# Antibody swaps against a Hydroidolina glutaredoxin domain

The starting design was an antibody Fv that had no well-defined seat on its target, a glutaredoxin domain-containing protein from Hydroidolina. The structures here were modeled rather than measured, so every effect on binding is a prediction too.

Target sequence: MGNTLTNTSTSSTHIDEKINTNCIVVYSTTVCGFCTKAKRLMDEMGLQYSVVEIDRLSPSEGGVVSRSLTEKTNMRTVPQIFINGNLIGGYSELIALQRTGNLLRRVAECDVNCSK

Starting Fv: VH: DVQLQESGPSLVKPSQTLSLTCSVTGDSIARGDWSWIRKFPGNRLEYMGYVGLYGETDYNPSLKSRISITRDTSKNQYYLDLNSVTTEDTATYYCANLEEDYWGQGTLVTVSA VL: DIVLTQSPATLSVTPGNSVSLSCRASQSISYSLHWYQQKSHESPRLLIKYADERESGIPSRFRGRGRGTRFRLSINSVETEDFGMYFCQQDKNKLWTFGGGTKLEIK

Computed backbone of the complex, before any changes:
């Protein structure tokens, strides 16, 4: 149901709620090539992740999310990836974790979004 | 395909405001980040700032007291205003979307008394 | 600010020989380093994203490597069309910066 009261909620609150209730959250756009690469990597590894496609949000919601993300992360680029509530970074940092064998370790430490 | 085209004066006097327009065809400026970059004599590039997906802006700190980047999505254009210019602002100015590797051809602006 | 330092400032090479261009970041930027080429009277063109990912249509003689603070662009068997300016650029933080450039010129 649409949340008439949540129109007054900050996007920062929604971001925090999303990243704390899902093991992996990817902030993305549908036309971003490196977002596609990041999703493909995680698909190939059998990881489950939640995606927010910023360019599919309404203009007002998208603007608030974009500004809140940049303020929170000091990053402008997509993808922006959170694991277990913590910012990993973008594609550069995801690949670094994969290449060092640490990506699966981070995911295994998730204590939220325990899918059955 | 996508084309970016800079327009504006080629000569500006010191202390005046440099104003440029970037006209975009083939893609909407309501999608992605749209930047201004300049190349000085001597070939150094400087990232000046951008206007984002929803109209947000951020600027190079060295310029932030003098720079304004705005957009008009109905015209599919975005703009650079650089106040209080000096001869050190003489450069070739590019509009660009770096994520997509879209660049204008560049416009030389000379600041001279 | 993240400062990118490119060296050498100028590199003279005979076509057919190979070269390596350097870019050093003032702090770690992981893989968030991109390489651009700019020929005379042209706009910059992206060659390599994320240190080592060639863009579509870029010849395989261009190869990037590095991570953290030290990055290199290699050009094997330089061709006459390769002469021009080369810039590194980082997008790790919201303030993006370019390196000072390396001019690749014919010997």
């Amino acid at each position: 149901m649409g949340n008439t009261l949540t129109n007054t909620s900050t996007s920062s609150t929604h971001i925090d709620e999303k990243i704390n209730t899902n093991c992996i959250v990817v902030y993305s756009t549908t036309v971003c090539g490196f977002c596609t690469k990041a999703k493909r990597l995680m698909d190939e590894m059998g990881l489950q992740y939640s995606v927010v496609e910023i360019d599919r949000l309404s203009p007002s919601e998208g603007g608030v999310v974009s500004r809140s993300l940049t303020e929170k992360t000091n990053m402008r680029t997509v993808p922006q990836i959170f694991i277990n509530g913590n910012l990993i970074g973008g594609y550069s940092e995801l690949i670094a974790l994969q290449r060092t064998g640490n990506l699966l370790r981070r995911v295994a430490e998730c204590d939220v979004n325990c899918s059955k | 395909d996508v084309q970016l085209q800079e327009s504006g004066p080629s000569l500006v006097k010191p202390s005046q405001t440099l104003s440029l327009t970037c006209s975009v065809t083939g893609d909407s400026i309501a999608r992605g980040d749209w930047s201004w970059i300049r190349k000085f004599p001597g070939n150094r590039l400087e990232y000046m700032g951008y206007v984002g997906l929803y109209g947000e802006t951020d600027y190079n700190p060295s310029l932030k007291s003098r720079i304004s980047i705005t957009r008009d999505t109905s015209k599919n254009q975005y703009y650079l205003d650089l106040n209080s210019v000096t001869t050190e602002d003489t450069a070739t100015y590019y509009c660009a979307n770096l994520e997509e590797d879209y660049w204008g051809q560049g416009t030389l602006v000379t600041v001279s008394a | 600010d993240i400062v990118l330092t490119q060296s050498p400032a100028t590199l003279s090479v005979t076509p057919g020989n190979s070269v390596s261009l350097s870019c050093r970041a003032s702090q770690s930027i992981s893989y968030s380093l991109h390489w651009y080429q700019q020929k005379s009277h042209e706009s910059p063109r992206l060659l390599i994203k994320y240190a080592d990912e060639r863009e579509s249509g870029i010849p395989s003689r261009f190869r990037g490597r590095g991570r953290g603070t030290r990055f290199r662009l290699s050009i094997n068997s330089v061709e006459t069309e390769d002469f021009g300016m080369y810039f590194c650029q980082q997008d790790k933080n919201k303030l993006w910066t370019f390196g000072g450039g390396t001019k690749l010129e014919i010997k």

Binder residues carry the prefix VH or VL, and unprefixed residues belong to the target. Numbering runs sequentially along each chain and follows no antibody scheme. Each round began from the parent sequence, the best design up to that point.

## Round 1: VL Y31G

VL Y31, in CDR-L1, had no assignable contacts when it was swapped for glycine. Predicted binding improved greatly, and the variant became the parent sequence.

The Fv now settled onto the target, with the VL G31 backbone hydrogen-bonded to the helical residue S92. Removing the ring may have eased the loop's approach in this particular background, but there was no reliable starting pose for comparison.

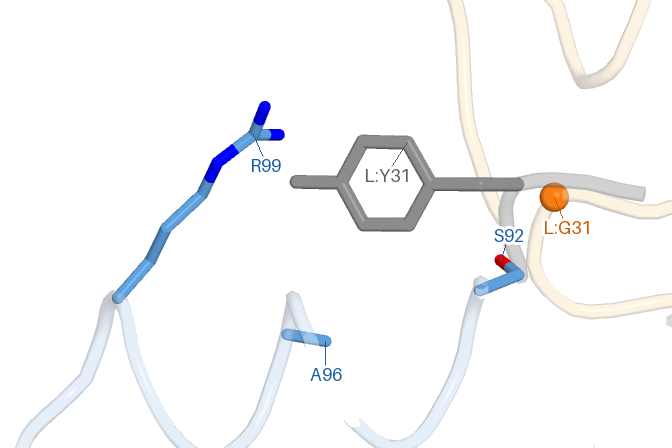
VL Y31G near S92, A96 and R99, with the old side chain in gray, the new residue in orange and target residues in blue. Here and below, any dashes link polar atoms that lie close in one sampled model; the discussion ignores those that don't recur across predictions.

## Round 2: VL S32G

Next door, VL S32, which only grazed E93, also became glycine. The variant's computed affinity came out far behind the parent's, and the serine stayed.

The Fv no longer docked convincingly. So faint a contact hardly explains that, but consecutive glycines may have left CDR-L1 too flexible.

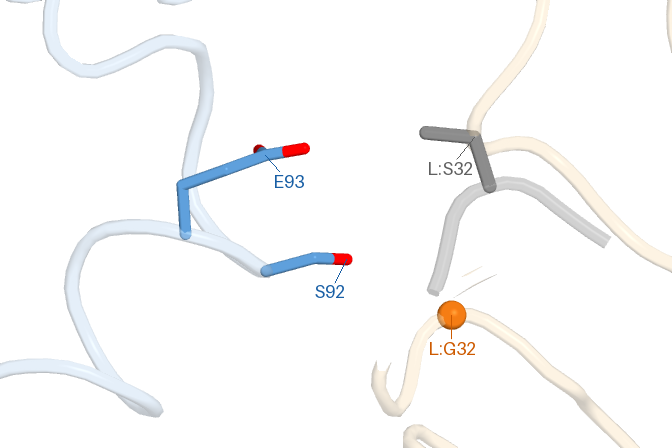
VL S32G beside S92 and E93.

## Round 3: VH Y54H and VL S30T

VH Y54 in CDR-H2 became histidine, and VL S30 became threonine. The tyrosine had hydrogen-bonded to the I54 backbone and lain across P59, G62 and G63, while the serine touched and hydrogen-bonded to E93. The modeled interface bound better, and both swaps were carried forward.

Both new residues kept the old contacts, and the smaller histidine ring also nestled against I54. Elsewhere, VL Y50 and VL E53 picked up Y91, while VL R67 lost its hydrogen bond to S92. Either swap could have supplied the gain.

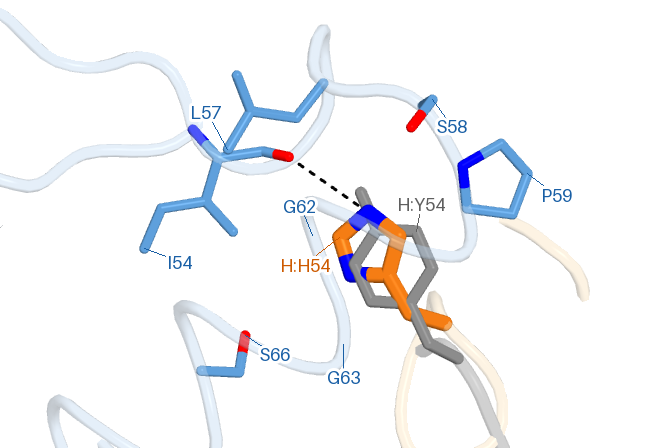
VH Y54H among I54, P59, G62 and G63.

## Round 4: VH L53F

VH L53, which rested against D55, was enlarged to phenylalanine. The variant was predicted to associate less readily than the parent sequence and was dropped.

The ring lay against I54 and G62 instead, and VH E56 reached R67, but VL Y50 and VL E53 lost Y91. The extra bulk may have tilted the Fv at the light chain's expense.

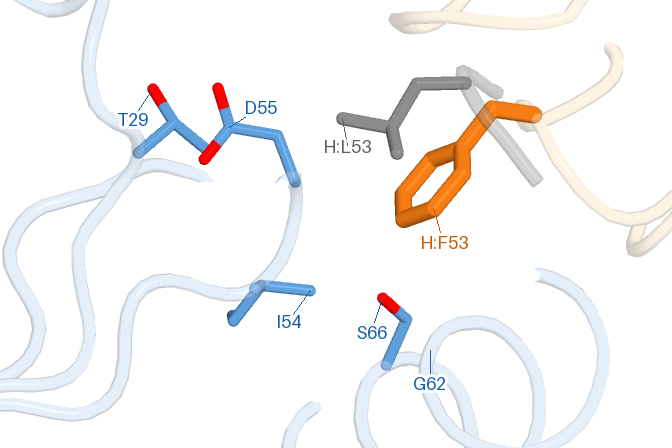
VH L53F with I54, D55 and G62.

## Round 5: VL Y50L and VL K94R

Leucine replaced VL Y50, a CDR-L2 residue covering F34, Y91 and S92. Arginine replaced VL K94 in CDR-L3, which lay along T70 and R76 and shared a main-chain hydrogen bond with N74. With these swaps built in, the target was expected to find the Fv a tighter partner, and both were kept.

The leucine touched the same residues as the tyrosine. VL R94 kept the main-chain bond, leaned on T70 and N74, and added a salt bridge to E71. VL R67 regained S92, while VL E53 lost its bond to Y91. Arginine's longer reach is an attractive explanation, though the swap was not tested alone.

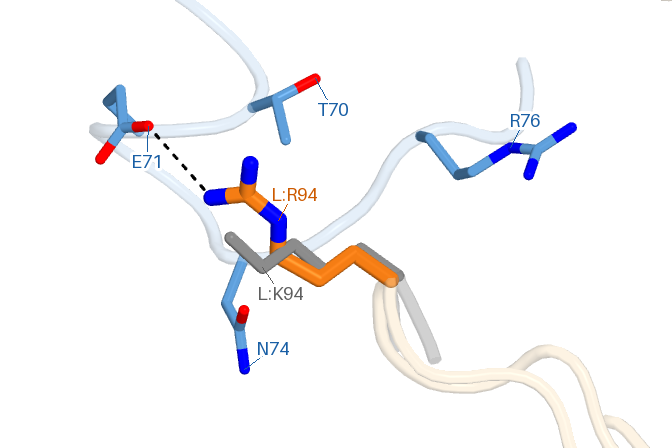
VL K94R alongside T70, E71, N74 and R76.

## Round 6: VL G31Y and VL L50Y

Tyrosine returned in place of VL G31, whose backbone held S92, and VL L50, which covered F34, Y91 and S92. Computed binding improved, making this the new parent sequence.

VL Y31 kept the backbone bond and spread over S92, I95, A96 and R99, while VL Y50 retained the leucine's partners. VL S32 now hydrogen-bonded to S92 and VH Y47 met R76, although VL R67 left S92 and VL E53 left F34. Broader coverage of the helix plausibly helped, but the swaps cannot be separated. Since removing this same ring had helped in round 1, its value apparently depended on the surrounding sequence.

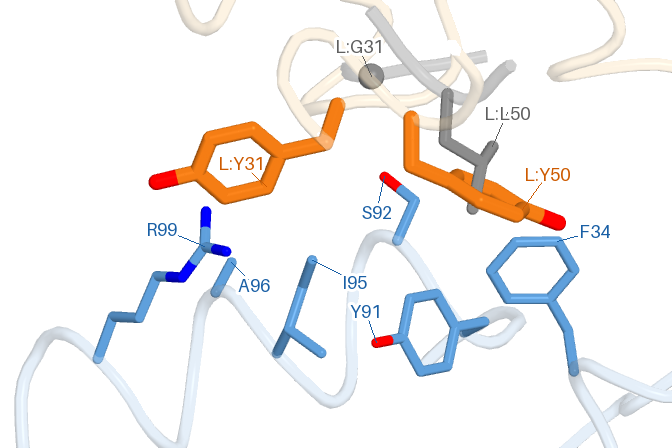
VL G31Y and VL L50Y with F34, Y91, S92, I95, A96 and R99.

## Round 7: VL Y31R

VL Y31, lying along the helix from S92 to R99, was swapped for arginine. Set against the parent sequence, predicted affinity fell far behind, and the swap was discarded.

The arginine merely brushed S92. VL S32 lost its bonds to that residue, and VH Y47 lost R76. A flexible cation probably could not replace the ring's flat surface, particularly near the positive R99.

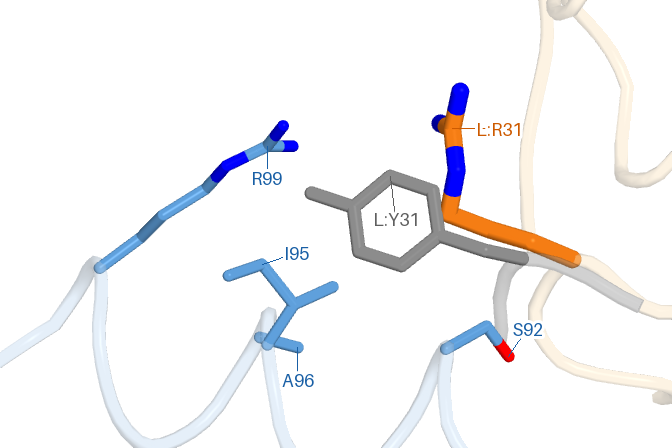
VL Y31R by S92, I95, A96 and R99.

## Round 8: VL T30S

VL T30, which sat against E93 and hydrogen-bonded to it, went back to serine. The interface bound worse in the prediction, so threonine remained.

The serine bonded to S92 and let go of E93. Serine had reached E93 in an earlier background, but here threonine's branching methyl group seemed to help hold that contact.

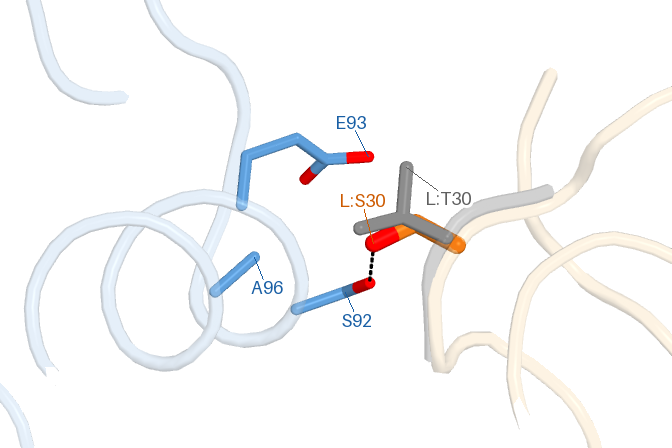
VL T30S near S92, E93 and A96.

## Round 9: VH T57D and VL W96F

VH T57, with no lasting target contact, became aspartate, and VL W96, which pressed against R76 and T77, became phenylalanine. This variant was expected to associate far less readily than the parent, and neither swap survived.

The aspartate stayed clear of the target, and the phenylalanine still touched R76 and T77. However, VH H54 moved its hydrogen bond from I54 to P59, VH L53 lost D55, and VL E53 lost its bond to Y91, while CDR-L1 gained bonds to S92 and R99. The smaller ring may have shifted the whole Fv, though the added charge could also have contributed.

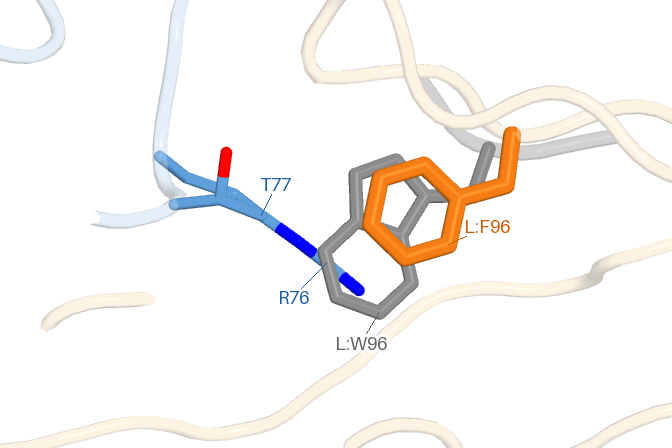
VL W96F next to R76 and T77.

## Round 10: VL D52P

Proline replaced VL D52, the CDR-L2 salt-bridge partner of R99. So altered, the Fv was predicted to be a looser partner for the target, and the parent sequence stood.

The proline made no persistent contact. New contacts from VL T30, VL Y31 and VL K92 apparently did not repay the lost charge pair, and proline may also have strained the loop.

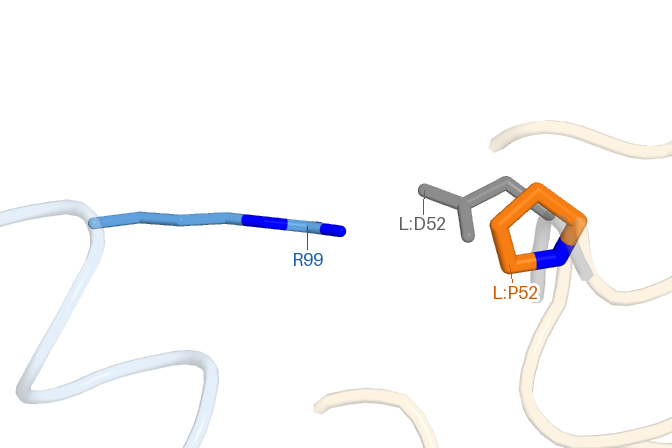
VL D52P opposite R99.

## Round 11: VL Y31F and VL R94K

VL Y31, on the S92 helix, became phenylalanine, and VL R94, bridged to E71, reverted to lysine. Modeled binding worsened sharply, and the pair was set aside.

The phenylalanine touched only S92 and A96, without the backbone bond. The lysine kept its main-chain bond to N74 but lost E71. VH Y47, VL S32 and VL E53 also gave up contacts. With both sites disturbed, this round could not apportion the cost.

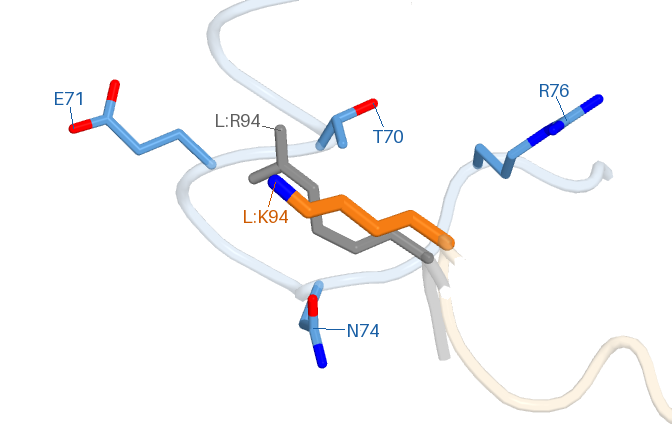
VL R94K with T70, E71, N74 and R76.

## Round 12: VL Y31F and VL Y50S

The same swap of the helix-facing VL Y31 was combined with serine in place of VL Y50, which covered F34, Y91 and S92. Computed affinity trailed the parent's by a wide margin, and both tyrosines stayed.

No dependable binding mode emerged. Serine was probably too small for a patch that tyrosine and leucine had both covered, but its effect was entangled with that of VL Y31F.

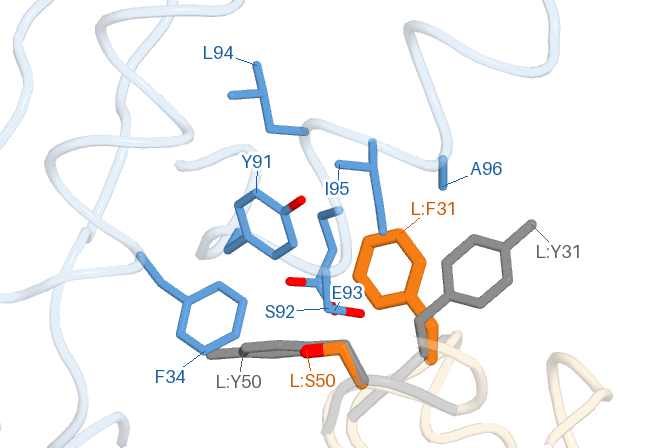
VL Y31F and VL Y50S, superimposed on the parent's pose, near F34, Y91, S92, I95 and A96.

## Round 13: VL Y31F

VL Y31F was then tried alone, removing only the hydroxyl from the ring that contacted S92, I95, A96 and R99. The variant was predicted to associate much less readily and was not kept.

The phenylalanine touched just S92, and the backbone bonds from this position and VL S32 disappeared. VL Y50 lost Y91 and VH Y47 lost R76, while VH E56 gained R67. This swap alone could therefore account for the outcomes of rounds 11 and 12. The hydroxyl had no evident hydrogen bond in the parent, so its role is uncertain; it may have oriented the ring near polar R99.

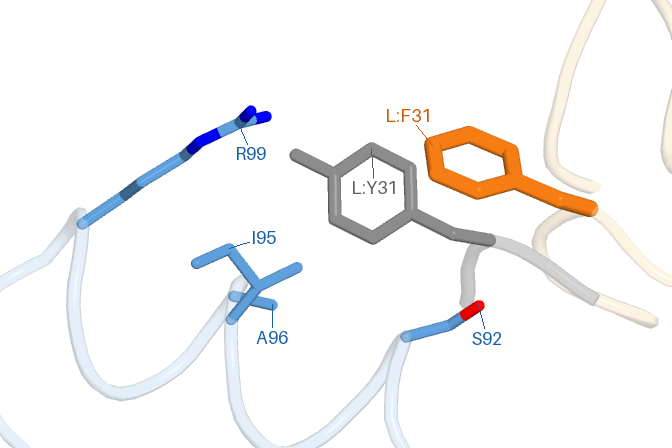
VL Y31F facing S92, I95, A96 and R99.

## Round 14: VH Y50M and VL S32M

Methionine replaced both VH Y50, which leaned on R76, and VL S32, which hydrogen-bonded to S92 through backbone and side chain. The target was expected to find this Fv a far looser partner, and the parent was retained.

The variant could not be placed reliably. Methionine may have been too long for the serine's close approach, and losing the aromatic face against R76 could have mattered as well.

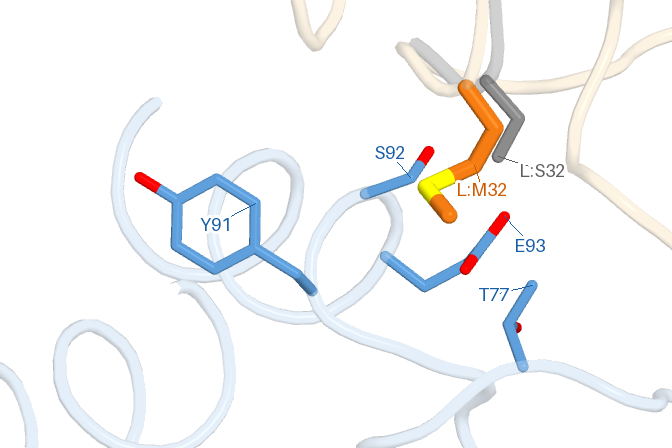
VL S32M, overlaid on the parent's pose, with T77, Y91, S92 and E93.

## Round 15: VL D91Y

VL D91, a CDR-L3 residue touching T77, became tyrosine. Predicted binding worsened greatly, so the aspartate stayed.

Again there was no settled complex to inspect. My guess is that the ring found too little room beside T77.

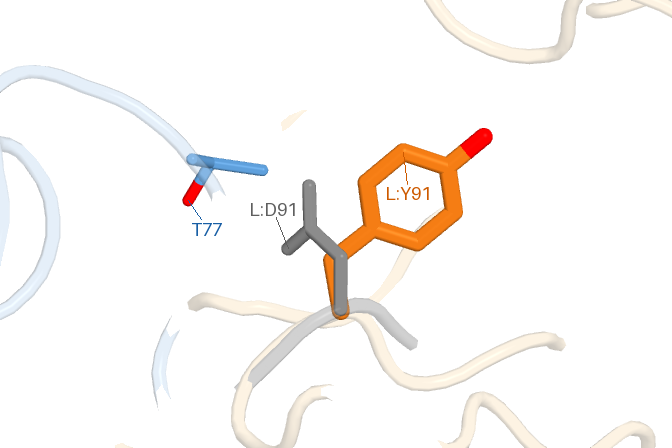
VL D91Y beside T77.

## Round 16: VH T57D and VL T30I

The noncontacting VH T57 again became aspartate, this time with isoleucine replacing VL T30, which touched and hydrogen-bonded to E93. Modeled affinity came out about even, and the parent sequence was unchanged.

The aspartate again found no steady partner, while the isoleucine rested on E93 without a hydrogen bond. Taken with round 8, this suggested that a beta-branched shape mattered more than the hydroxyl. It also pointed toward VL W96F as the liability in round 9, unless the present swaps offset each other.

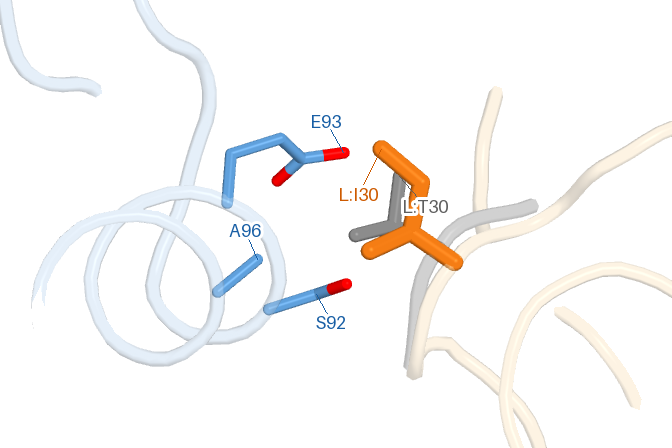
VL T30I by S92, E93 and A96.

## Round 17: VL T30Y and VL K49F

VL T30, on E93, became tyrosine, and the framework residue VL K49, on F34, became phenylalanine. The computed interface bound far worse, and both swaps were dropped.

The tyrosine touched E93 and A96 without hydrogen-bonding, and the phenylalanine still met F34. VL E53, however, lost its salt bridge to K37 and its packing against Y91. Either ring might have displaced the light chain, or the lysine may have been positioning that glutamate.

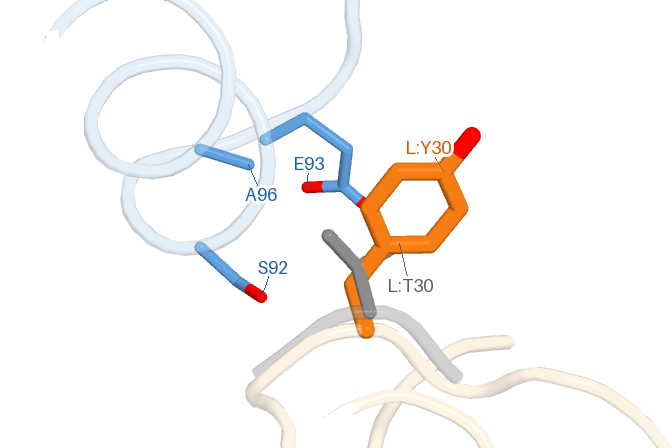
VL T30Y with S92, E93 and A96.

## Round 18: VL Y31L and VL R94I

Leucine replaced VL Y31 on the S92 helix, and isoleucine replaced VL R94, which engaged T70, E71, N74 and R76. The variant was expected to associate far less readily than the parent and was not adopted.

Both positions kept their backbone hydrogen bonds, but the leucine lost I95 and R99, and the isoleucine lost E71 and R76. These shorter aliphatic side chains presumably lacked the necessary reach and, opposite E71, the charge, though their separate costs are unknown.

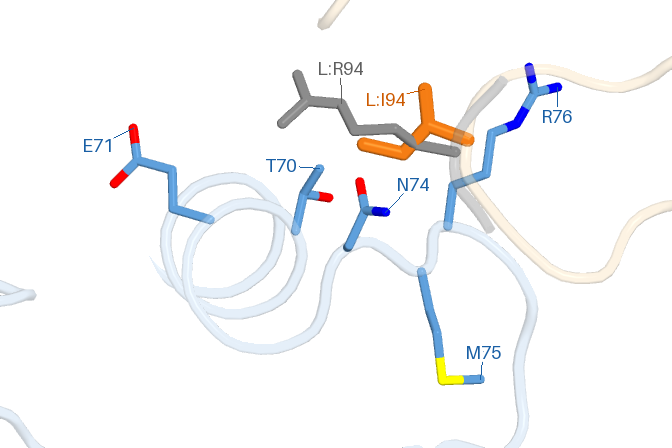
VL R94I among T70, E71, N74 and R76.

## The final design

The best design was the one from round 6, predicted to bind far better than the start and to adopt a well-defined pose.

Final Fv: VH: DVQLQESGPSLVKPSQTLSLTCSVTGDSIARGDWSWIRKFPGNRLEYMGYVGLHGETDYNPSLKSRISITRDTSKNQYYLDLNSVTTEDTATYYCANLEEDYWGQGTLVTVSA VL: DIVLTQSPATLSVTPGNSVSLSCRASQSITYSLHWYQQKSHESPRLLIKYADERESGIPSRFRGRGRGTRFRLSINSVETEDFGMYFCQQDKNRLWTFGGGTKLEIK

It differed from the start only by VH Y54H, VL S30T and VL K94R, since VL Y31 and VL Y50 had both been removed and later restored.

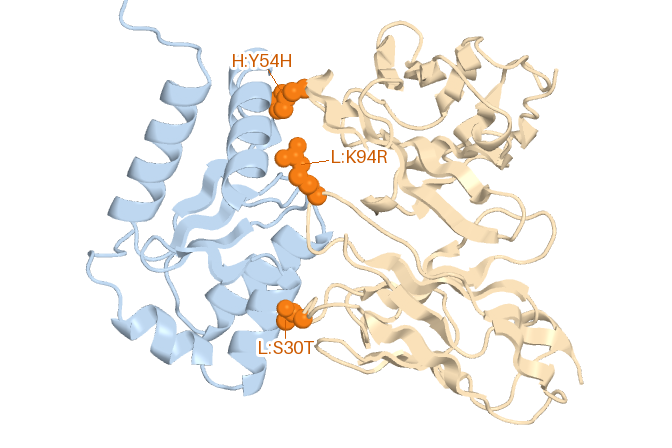
The final complex, with the target in pale blue, the Fv in pale orange and the side chains that differ from the start as orange spheres.

## What this target wants from a binder

The predictions favored a light chain fitted closely to the helix spanning Y91 to R99. In the final background, that meant tyrosine at VL 31, serine at VL 32 against S92, and a compact beta-branched residue at VL 30 against E93. VL 50 covered F34 and Y91 with either tyrosine or leucine. Complementary charges surrounded this core, pairing VL D52 with R99, VL E53 with K37, VL K92 with E93 and VL R94 with E71.

Beyond the helix, the favored design gathered the aromatic VH Y47, VH Y50 and VL W96 around R76 and kept the small VL D91 beside T77. It set VH H54 against I54, P59, G62 and G63, and VH L53 against D55.

The predictions argued against aromatic bulk at VH 53 or VL 91, glycine at VL 32, proline at VL 52 and serine at VL 30. Once the rest of the interface was in place, they also disfavored every replacement tried for VL Y31, even phenylalanine.